# Nanobody design against ribosome-binding factor A

The target is ribosome-binding factor A from Actinomycetota: MLLVNQRRNKPVRRGGPKYARTDRVKELIREIVATEIERMGDERLFSVAITGADVDNELAKAIVYFDVLDEEDLPTAQLALDENRYRFQKAFGEGTRMRRTPRFEFQLDASIGGASRIEKILGDIKASEQESN

The starting nanobody, numbered sequentially along its chain rather than by an antibody scheme: QVQLVESGGGLAQAGGSLRLSCAASGRTSSIKTTAWFRQPPGKEREFVAAGIWSRGKTYYADSVKGRFTISRDNAKNTVYLQMNSLKPEDTAVYYCAANPAAGLLGEHYFEYWGQGTQVTVSS

This is the structural model for those sequences.
Amino acid sequence: MLLVNQRRNKPVRRGGPKYARTDRVKELIREIVATEIERMGDERLFSVAITGADVDNELAKAIVYFDVLDEEDLPTAQLALDENRYRFQKAFGEGTRMRRTPRFEFQLDASIGGASRIEKILGDIKASEQESN
Amino acid sequence: QVQLVESGGGLAQAGGSLRLSCAASGRTSSIKTTAWFRQPPGKEREFVAAGIWSRGKTYYADSVKGRFTISRDNAKNTVYLQMNSLKPEDTAVYYCAANPAAGLLGEHYFEYWGQGTQVTVSS
Repeated sequence: MLLVNQRRNKPVRRGGPKYARTDRVKELIREIVATEIERMGDERLFSVAITGADVDNELAKAIVYFDVLDEEDLPTAQLALDENRYRFQKAFGEGTRMRRTPRFEFQLDASIGGASRIEKILGDIKASEQESN
Repeated sequence: QVQLVESGGGLAQAGGSLRLSCAASGRTSSIKTTAWFRQPPGKEREFVAAGIWSRGKTYYADSVKGRFTISRDNAKNTVYLQMNSLKPEDTAVYYCAANPAAGLLGEHYFEYWGQGTQVTVSS
């Protein structure tokens, strides 16, 4: 889900490639991981959305971004993703012609709600400590 | 800052028990989450157990549920991992890690790490 980047001032390109090569890899990662989550039927992942990915040029590492509907689910979603990393990496390797499969690292998407959510958790803790005085 | 020191590792037989300790010193009041990770021989480090102390919640890897228990003694600033029904697959270096934020259990969020303690389980 990269809709938040649609807003403005993107150059209009005619006849050019749709994506840079790394952009295509990022989209493949997102699609493959999301599809595998649907196949798993793991209840810890029911509210998880894969929102994007970043990958280095050497395909050594990819950061796979996710979001959860309820902050309460964040710890278990993180664990379920991490526990199944090899399954996701295998699905990517089988679904592509790439020479290598990057190591996936799953991170909460901080770009649109994640950073605010993390900061709110920390802020709530600080506010609670102040009120106890 | 925070310093973490693990202890209690060693050699155990399959079916046996060990208790690991993670003693924290320094600015320990800032710690909201403590976790145990382990690195088996030739494998990547993996999650074992965590406590989000501000929320009273604990979490376990599926491979250790029902066998391992994480707990904390606030008076001693010490977190424990009670390991029962040990298996050879539990052989690893065990690391204690701490995070000032609640709710973030990804390995990359943990700011403070101990040096590790070896656990070896023979069949």

All structures and binding effects described here are computed predictions, and none has been measured.

Candidate 1. Valine in place of Ala102 and leucine in place of His108, both in the binder's CDR3, rank far worse than the starting design. Ala102 only grazes target Ile121, while His108 rests against the target's strand at Glu105 and Gln107. The candidate has no reliable pose. Leucine may suit those polar neighbours poorly, though valine could also be responsible.

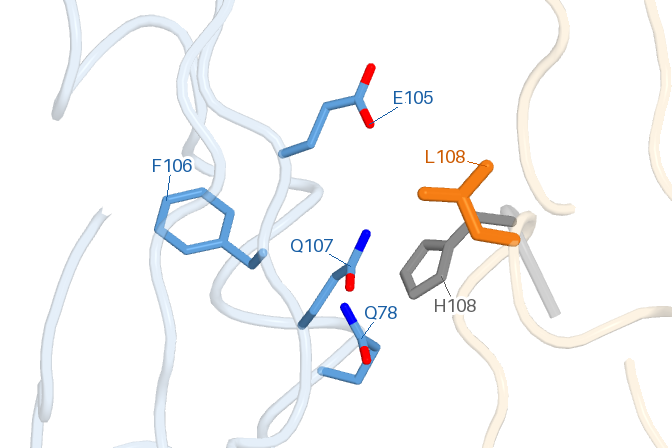
Leucine in place of His108 near target Glu105 and Gln107, with the old side chain gray, the new one orange and target residues blue. Throughout, dashed lines are the polar contacts of just the one model drawn; some don't hold up in repeat predictions, and the text doesn't count them.

Candidate 2. With threonine in place of Ile52 and phenylalanine in place of Tyr59, both in CDR2, the design ranks worse than the start. Ile52 packs against Pro75 in a target helix, a contact the smaller, more polar threonine does not hold. Phenylalanine keeps the tyrosine's contacts with target Pro75 and Thr76 and adds Leu79, so position 52 seems the likelier cause.

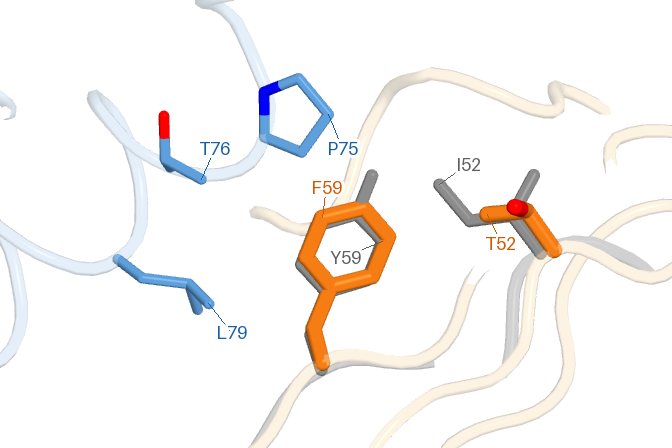
Threonine in place of Ile52 and phenylalanine in place of Tyr59, near target Pro75, Thr76 and Leu79.

Candidate 3. Leucine in place of Arg55 in CDR2, with isoleucine in place of Tyr109 in CDR3, ranks far worse. Arg55 has no stable contact in the starting design, but Tyr109 hydrogen-bonds to the backbone of target Leu108. Isoleucine's side chain cannot form hydrogen bonds, which may help explain why no dependable pose emerges.

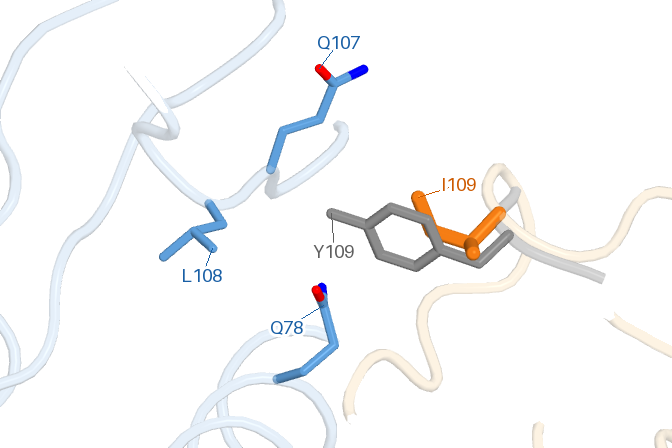
Isoleucine in place of Tyr109, near target Gln107 and Leu108.

Candidate 4. Isoleucine in place of Tyr59 and asparagine in place of His108 also rank far worse, and the pose is uncertain. The changes remove two rings, one lying on target Pro75 and Thr76, the other on Glu105 and Gln107. Asparagine is polar, so polarity alone may not be enough at 108, although its effect cannot be separated from the isoleucine's.

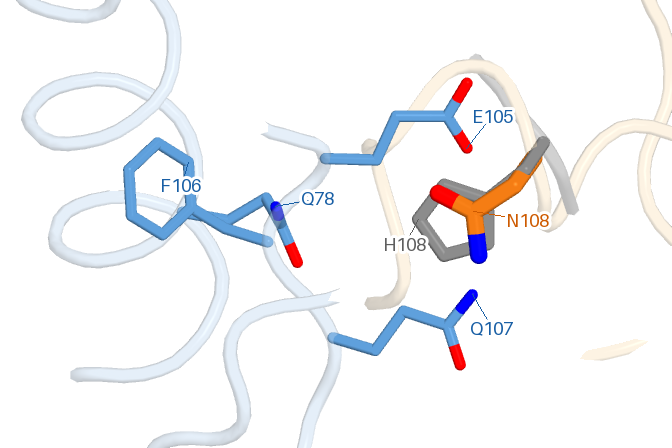
Asparagine in place of His108, near target Glu105, Phe106 and Gln107.

Candidate 5. Asparagine in place of Ala101 and tyrosine in place of Gly103, both in CDR3, rank better, making this the best design so far. Ala101 has no lasting contact, whereas asparagine hydrogen-bonds to the backbone of target Ile121 and packs against Ile125. Gly103 just brushes target Leu74 and Pro75, while the tyrosine reaches Glu71, Lys120 and Ile121, spanning two helical stretches. Elsewhere, binder Lys32 and Arg55 gain salt bridges to target Asp124 and Glu72, and Tyr59 reaches target Leu79. Both changes plausibly help by engaging unused surface.

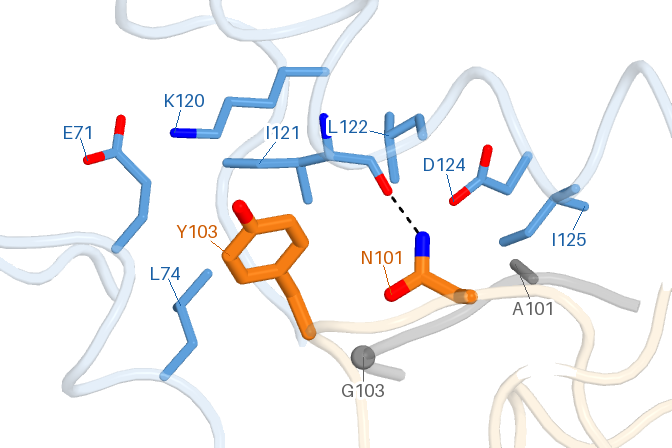
Asparagine in place of Ala101 and tyrosine in place of Gly103, near target Glu71, Lys120, Ile121 and Ile125.

Candidate 6. Proline in place of Tyr103 and isoleucine in place of Leu105 in CDR3 rank far worse than candidate 5. Isoleucine preserves the leucine's packing on target Pro75 and Leu79, but proline keeps none of the tyrosine's contacts. Binder Arg55 also loses its salt bridge, and Tyr59 leaves target Thr76 and Leu79. The short, rigid proline is the likelier culprit.

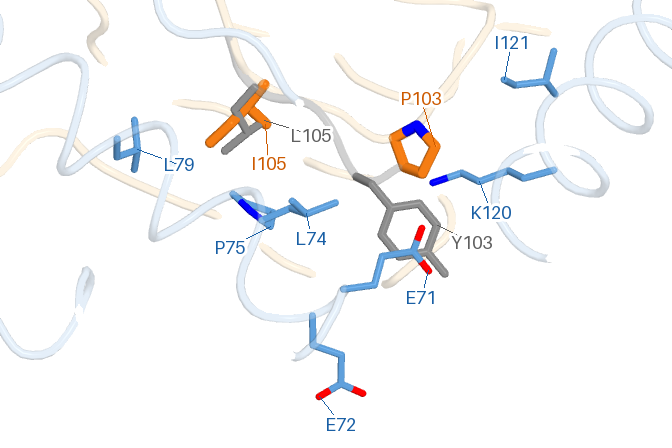
Proline in place of Tyr103 and isoleucine in place of Leu105, near target Glu71, Pro75, Leu79 and Ile121.

Candidate 7. Glycine in place of Asn99 and tryptophan in place of Tyr112, toward either end of CDR3, rank better and are carried forward. Neither residue at 99 holds a target contact, and both rings at 112 merely skim target Ser128, so their contacts do not explain the gain. Binder Leu104 now packs against target Leu74, perhaps because the loop settles differently.

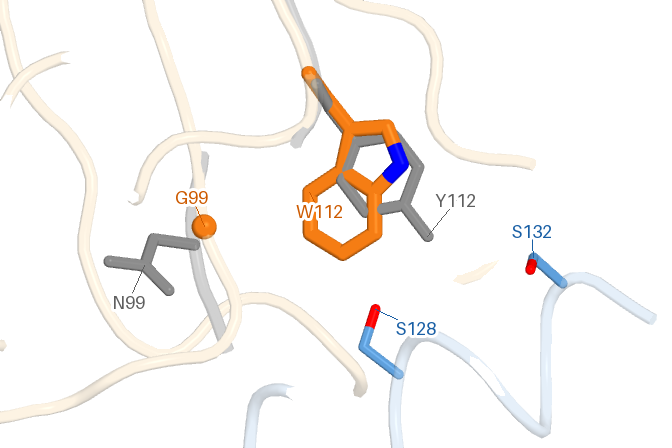
Glycine in place of Asn99 and tryptophan in place of Tyr112, with target Ser128 and Ser132.

Candidate 8. Leucine in place of Asn101 and tyrosine in place of Gly106 in CDR3 rank far worse than candidate 7, with no trustworthy pose. Leucine resembles asparagine in size but lacks a polar group to offer the backbone of target Ile121. Gly106 lies in light contact with target Gln78 and Asp82, where a ring may not fit.

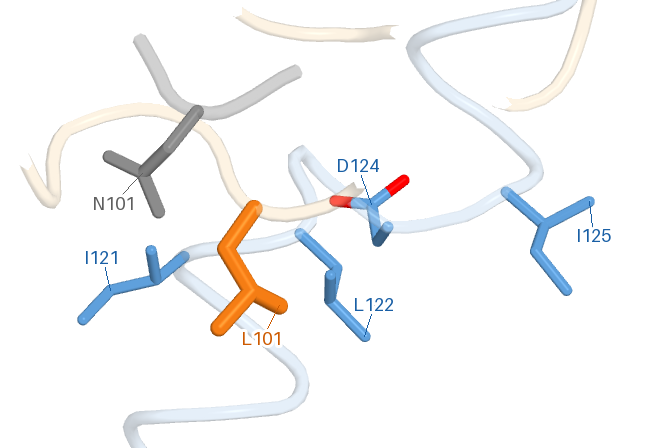
Leucine in place of Asn101, near target Ile121, Leu122 and Ile125.

Candidate 9. Given serine in place of Pro100 and aspartate in place of His108, the design ranks far worse. Serine loses the CDR3 proline's packing on target Ile125 and Ser128. His108 packs on target Glu105 and Gln107 and here also hydrogen-bonds to the Phe106 backbone, whereas aspartate brings a negative charge close to Glu105, probably causing repulsion. Binder Asn101 loses its hydrogen bond too.

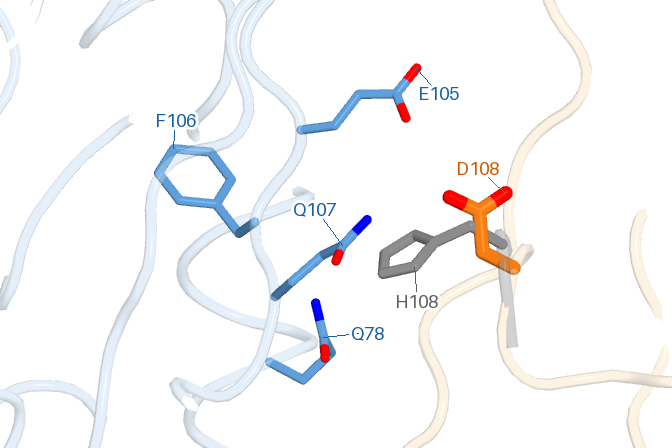
Aspartate in place of His108, near target Glu105, Phe106 and Gln107.

Candidate 10. Tyrosine in place of Asn101 and arginine in place of Tyr103 rank far worse, leaving the pose unresolved. In the best design so far, Asn101 bonds to the target Ile121 backbone and Tyr103 covers Glu71, Leu74, Lys120 and Ile121. A ring may be too bulky at 101, and arginine may fit poorly beside hydrophobic residues and a lysine.

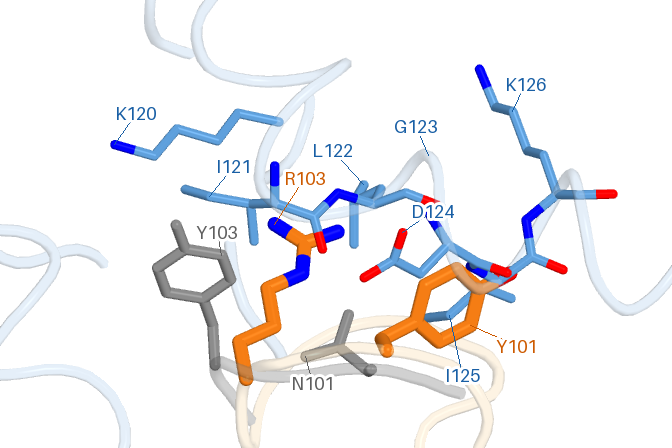
Tyrosine in place of Asn101 and arginine in place of Tyr103, laid onto the earlier pose near target Lys120, Ile121 and Ile125.

Candidate 11. Glycine in place of Tyr103, restoring the starting residue, and leucine in place of Trp112 rank far worse. Glycine only brushes target Leu74, Pro75 and Ile121, and leucine loses the faint touch on Ser128. The binder's Arg55 salt bridge and Asn101 hydrogen bond both disappear, suggesting that the ring at 103 also steadies other contacts.

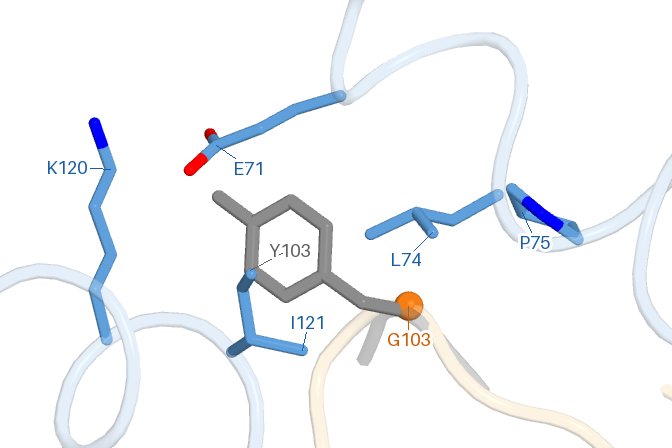
Glycine in place of Tyr103, near target Glu71, Leu74, Lys120 and Ile121.

Candidate 12. The design ranks far worse with glycine in place of Pro100 and aspartate in place of Gly106, and its pose cannot be trusted. Glycine removes the ring that packs on target Ile125 and Ser128 and may loosen the loop. Aspartate would add negative charge near target Asp82.

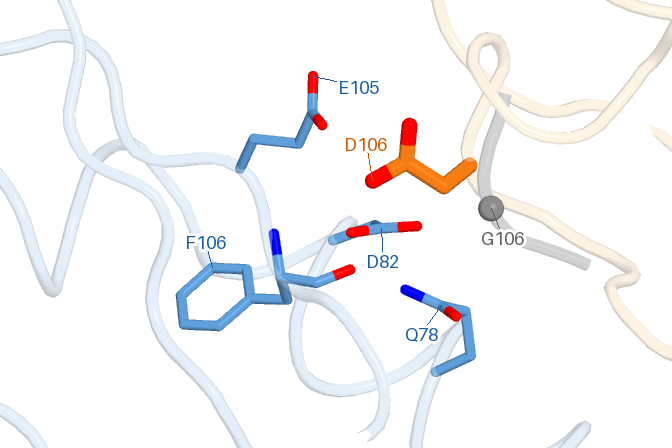
Aspartate in place of Gly106, laid onto the earlier pose near target Gln78, Asp82 and Glu105.

Candidate 13. Phenylalanine in place of Tyr59 and tryptophan in place of Glu111 in CDR3 rank far worse and yield no reliable pose. Tyr59 lies on target Pro75, Thr76 and Leu79, all of which phenylalanine reaches in candidate 2. That casts suspicion on the tryptophan, but Glu111 scarcely meets target Ser128, and the contacts leave the cause open.

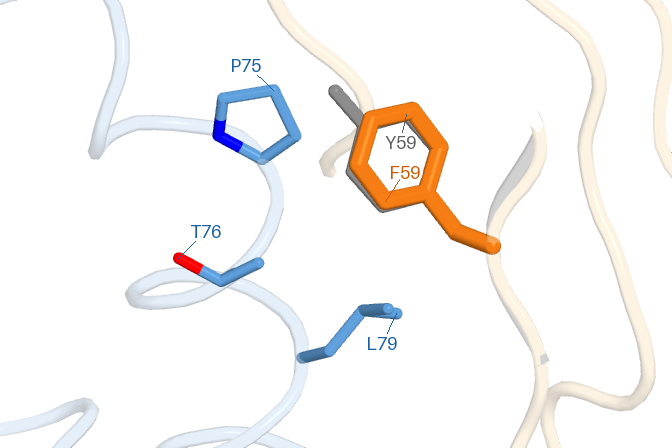
Phenylalanine in place of Tyr59, laid onto the earlier pose near target Pro75, Thr76 and Leu79.

Candidate 14. Glutamate in place of Lys32 in CDR1 and serine in place of Asn101 rank better than candidate 7, and both stay in the best design so far. Lys32 by now only grazes target Asp124, and glutamate makes no lasting contact. Serine keeps the hydrogen bond to the target Ile121 backbone and packs on Leu122 instead of Ile125, which binder Pro100 also leaves. The smaller polar side chain may fit more snugly, but neither change is tested alone.

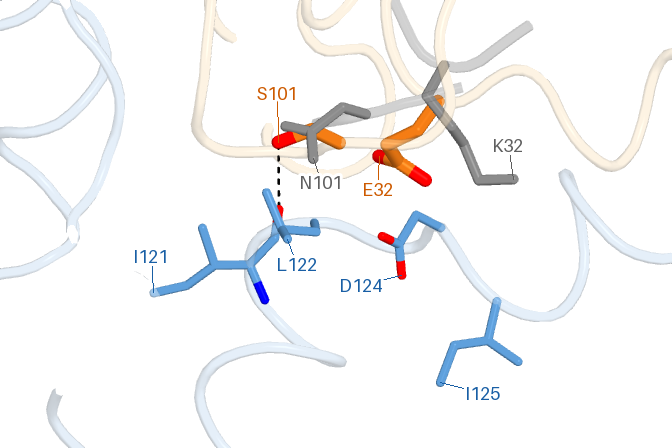
Glutamate in place of Lys32 and serine in place of Asn101, near target Ile121, Leu122 and Asp124.

Candidate 15. Valine in place of Ser101 and histidine in place of Trp112 rank far worse than candidate 14. Neither residue at 112 holds a target contact. Valine still packs on target Leu122 but, having no hydroxyl, loses the bond to Ile121. The pose shifts, and binder Tyr59, Tyr103 and Leu104 lose target Leu79, Lys120 and Leu74, respectively. That hydrogen bond may help hold the loop in position.

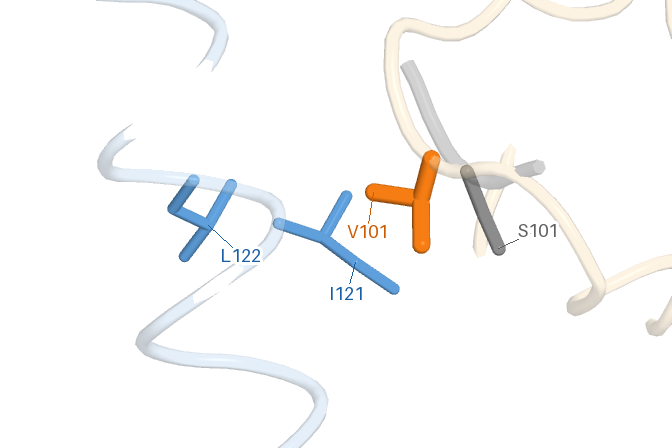
Valine in place of Ser101, near target Ile121 and Leu122.

Candidate 16. Isoleucine in place of Tyr103, together with asparagine in place of His108, ranks far worse, with no dependable pose. Smaller side chains replace the rings lying between target Leu74 and Ile121 and against Glu105 and Gln107. Either loss of surface could account for the result.

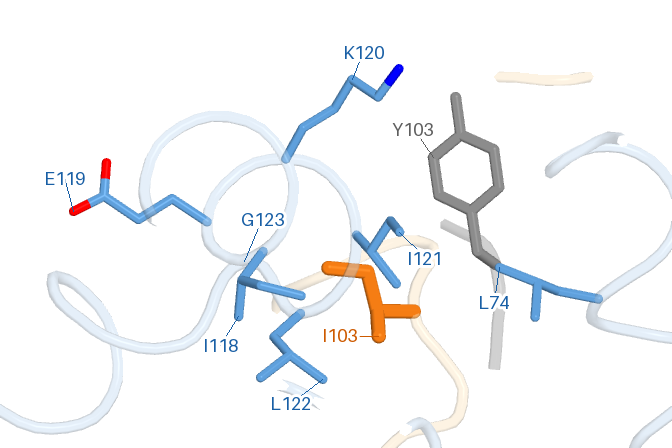
Isoleucine in place of Tyr103, laid onto the earlier pose near target Leu74, Lys120 and Ile121.

Candidate 17. Asparagine in place of Ser101 and leucine in place of Tyr103 rank far worse. Leucine retains target Glu71, Leu74 and Lys120 but misses Ile121. Asparagine packs on Ile121 without the hydrogen bond it makes in candidate 5, suggesting that this bond depends on the ring at 103. Binder Leu104 gains target Gln78, and Tyr109 moves from target Leu122 to Ile121, evidently without making up the loss.

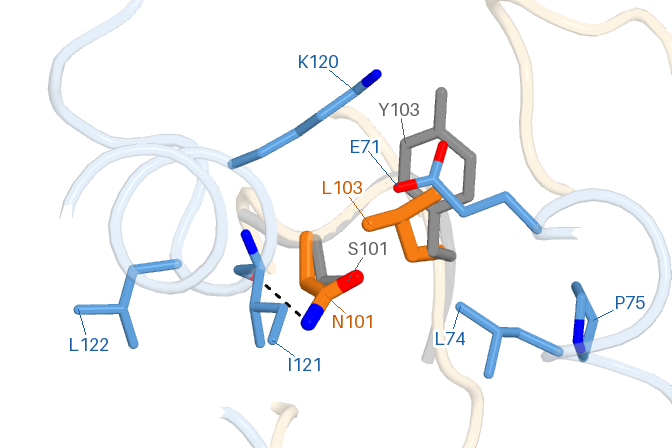
Asparagine in place of Ser101 and leucine in place of Tyr103, near target Leu74, Lys120, Ile121 and Leu122.

Candidate 14 is the best overall, ranking far better than the start with a confidently predicted interface. It carries Glu32, Gly99, Ser101, Tyr103 and Trp112: QVQLVESGGGLAQAGGSLRLSCAASGRTSSIETTAWFRQPPGKEREFVAAGIWSRGKTYYADSVKGRFTISRDNAKNTVYLQMNSLKPEDTAVYYCAAGPSAYLLGEHYFEWWGQGTQVTVSS

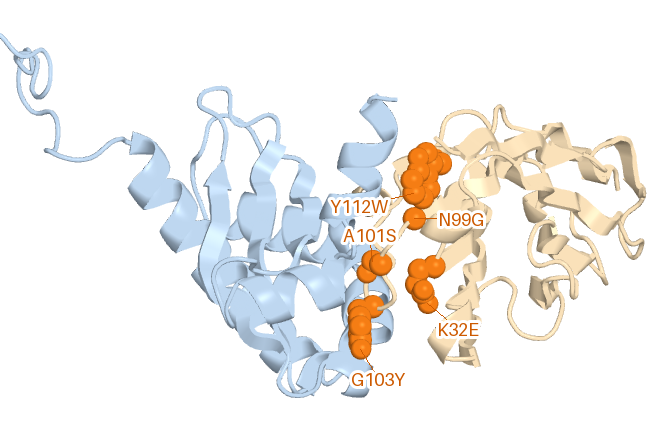
The final complex, with the target pale blue, the binder pale orange and side chains that differ from the start as orange spheres.

For this target, the predictions favor a CDR3 that joins the helical surfaces around Leu74 and Ile121. They prefer tyrosine at binder position 103 and a small polar residue at 101 that can hydrogen-bond to the target Ile121 backbone. Binder His108 lies along target Glu105 and Gln107, and Tyr109 bonds to the target Leu108 backbone. Hydrophobic and aromatic side chains at binder positions 47, 52, 59, 104 and 105 cover the patch formed by target Leu74, Pro75 and Leu79. Salt bridges join binder Arg55 to target Glu72, and framework Glu44 to target Arg85 and Arg103. Binder Asp62 remains near the like-charged target Glu83, with no alternative tested.

The predictions disfavor losing the ring at binder position 103, placing hydrophobic side chains larger than alanine at 101, adding negative charge at 106 or 108, and replacing Pro100, Gly106, His108 or Tyr109 with the residues tried. Because every candidate pairs two changes, these preferences for single positions remain inferences.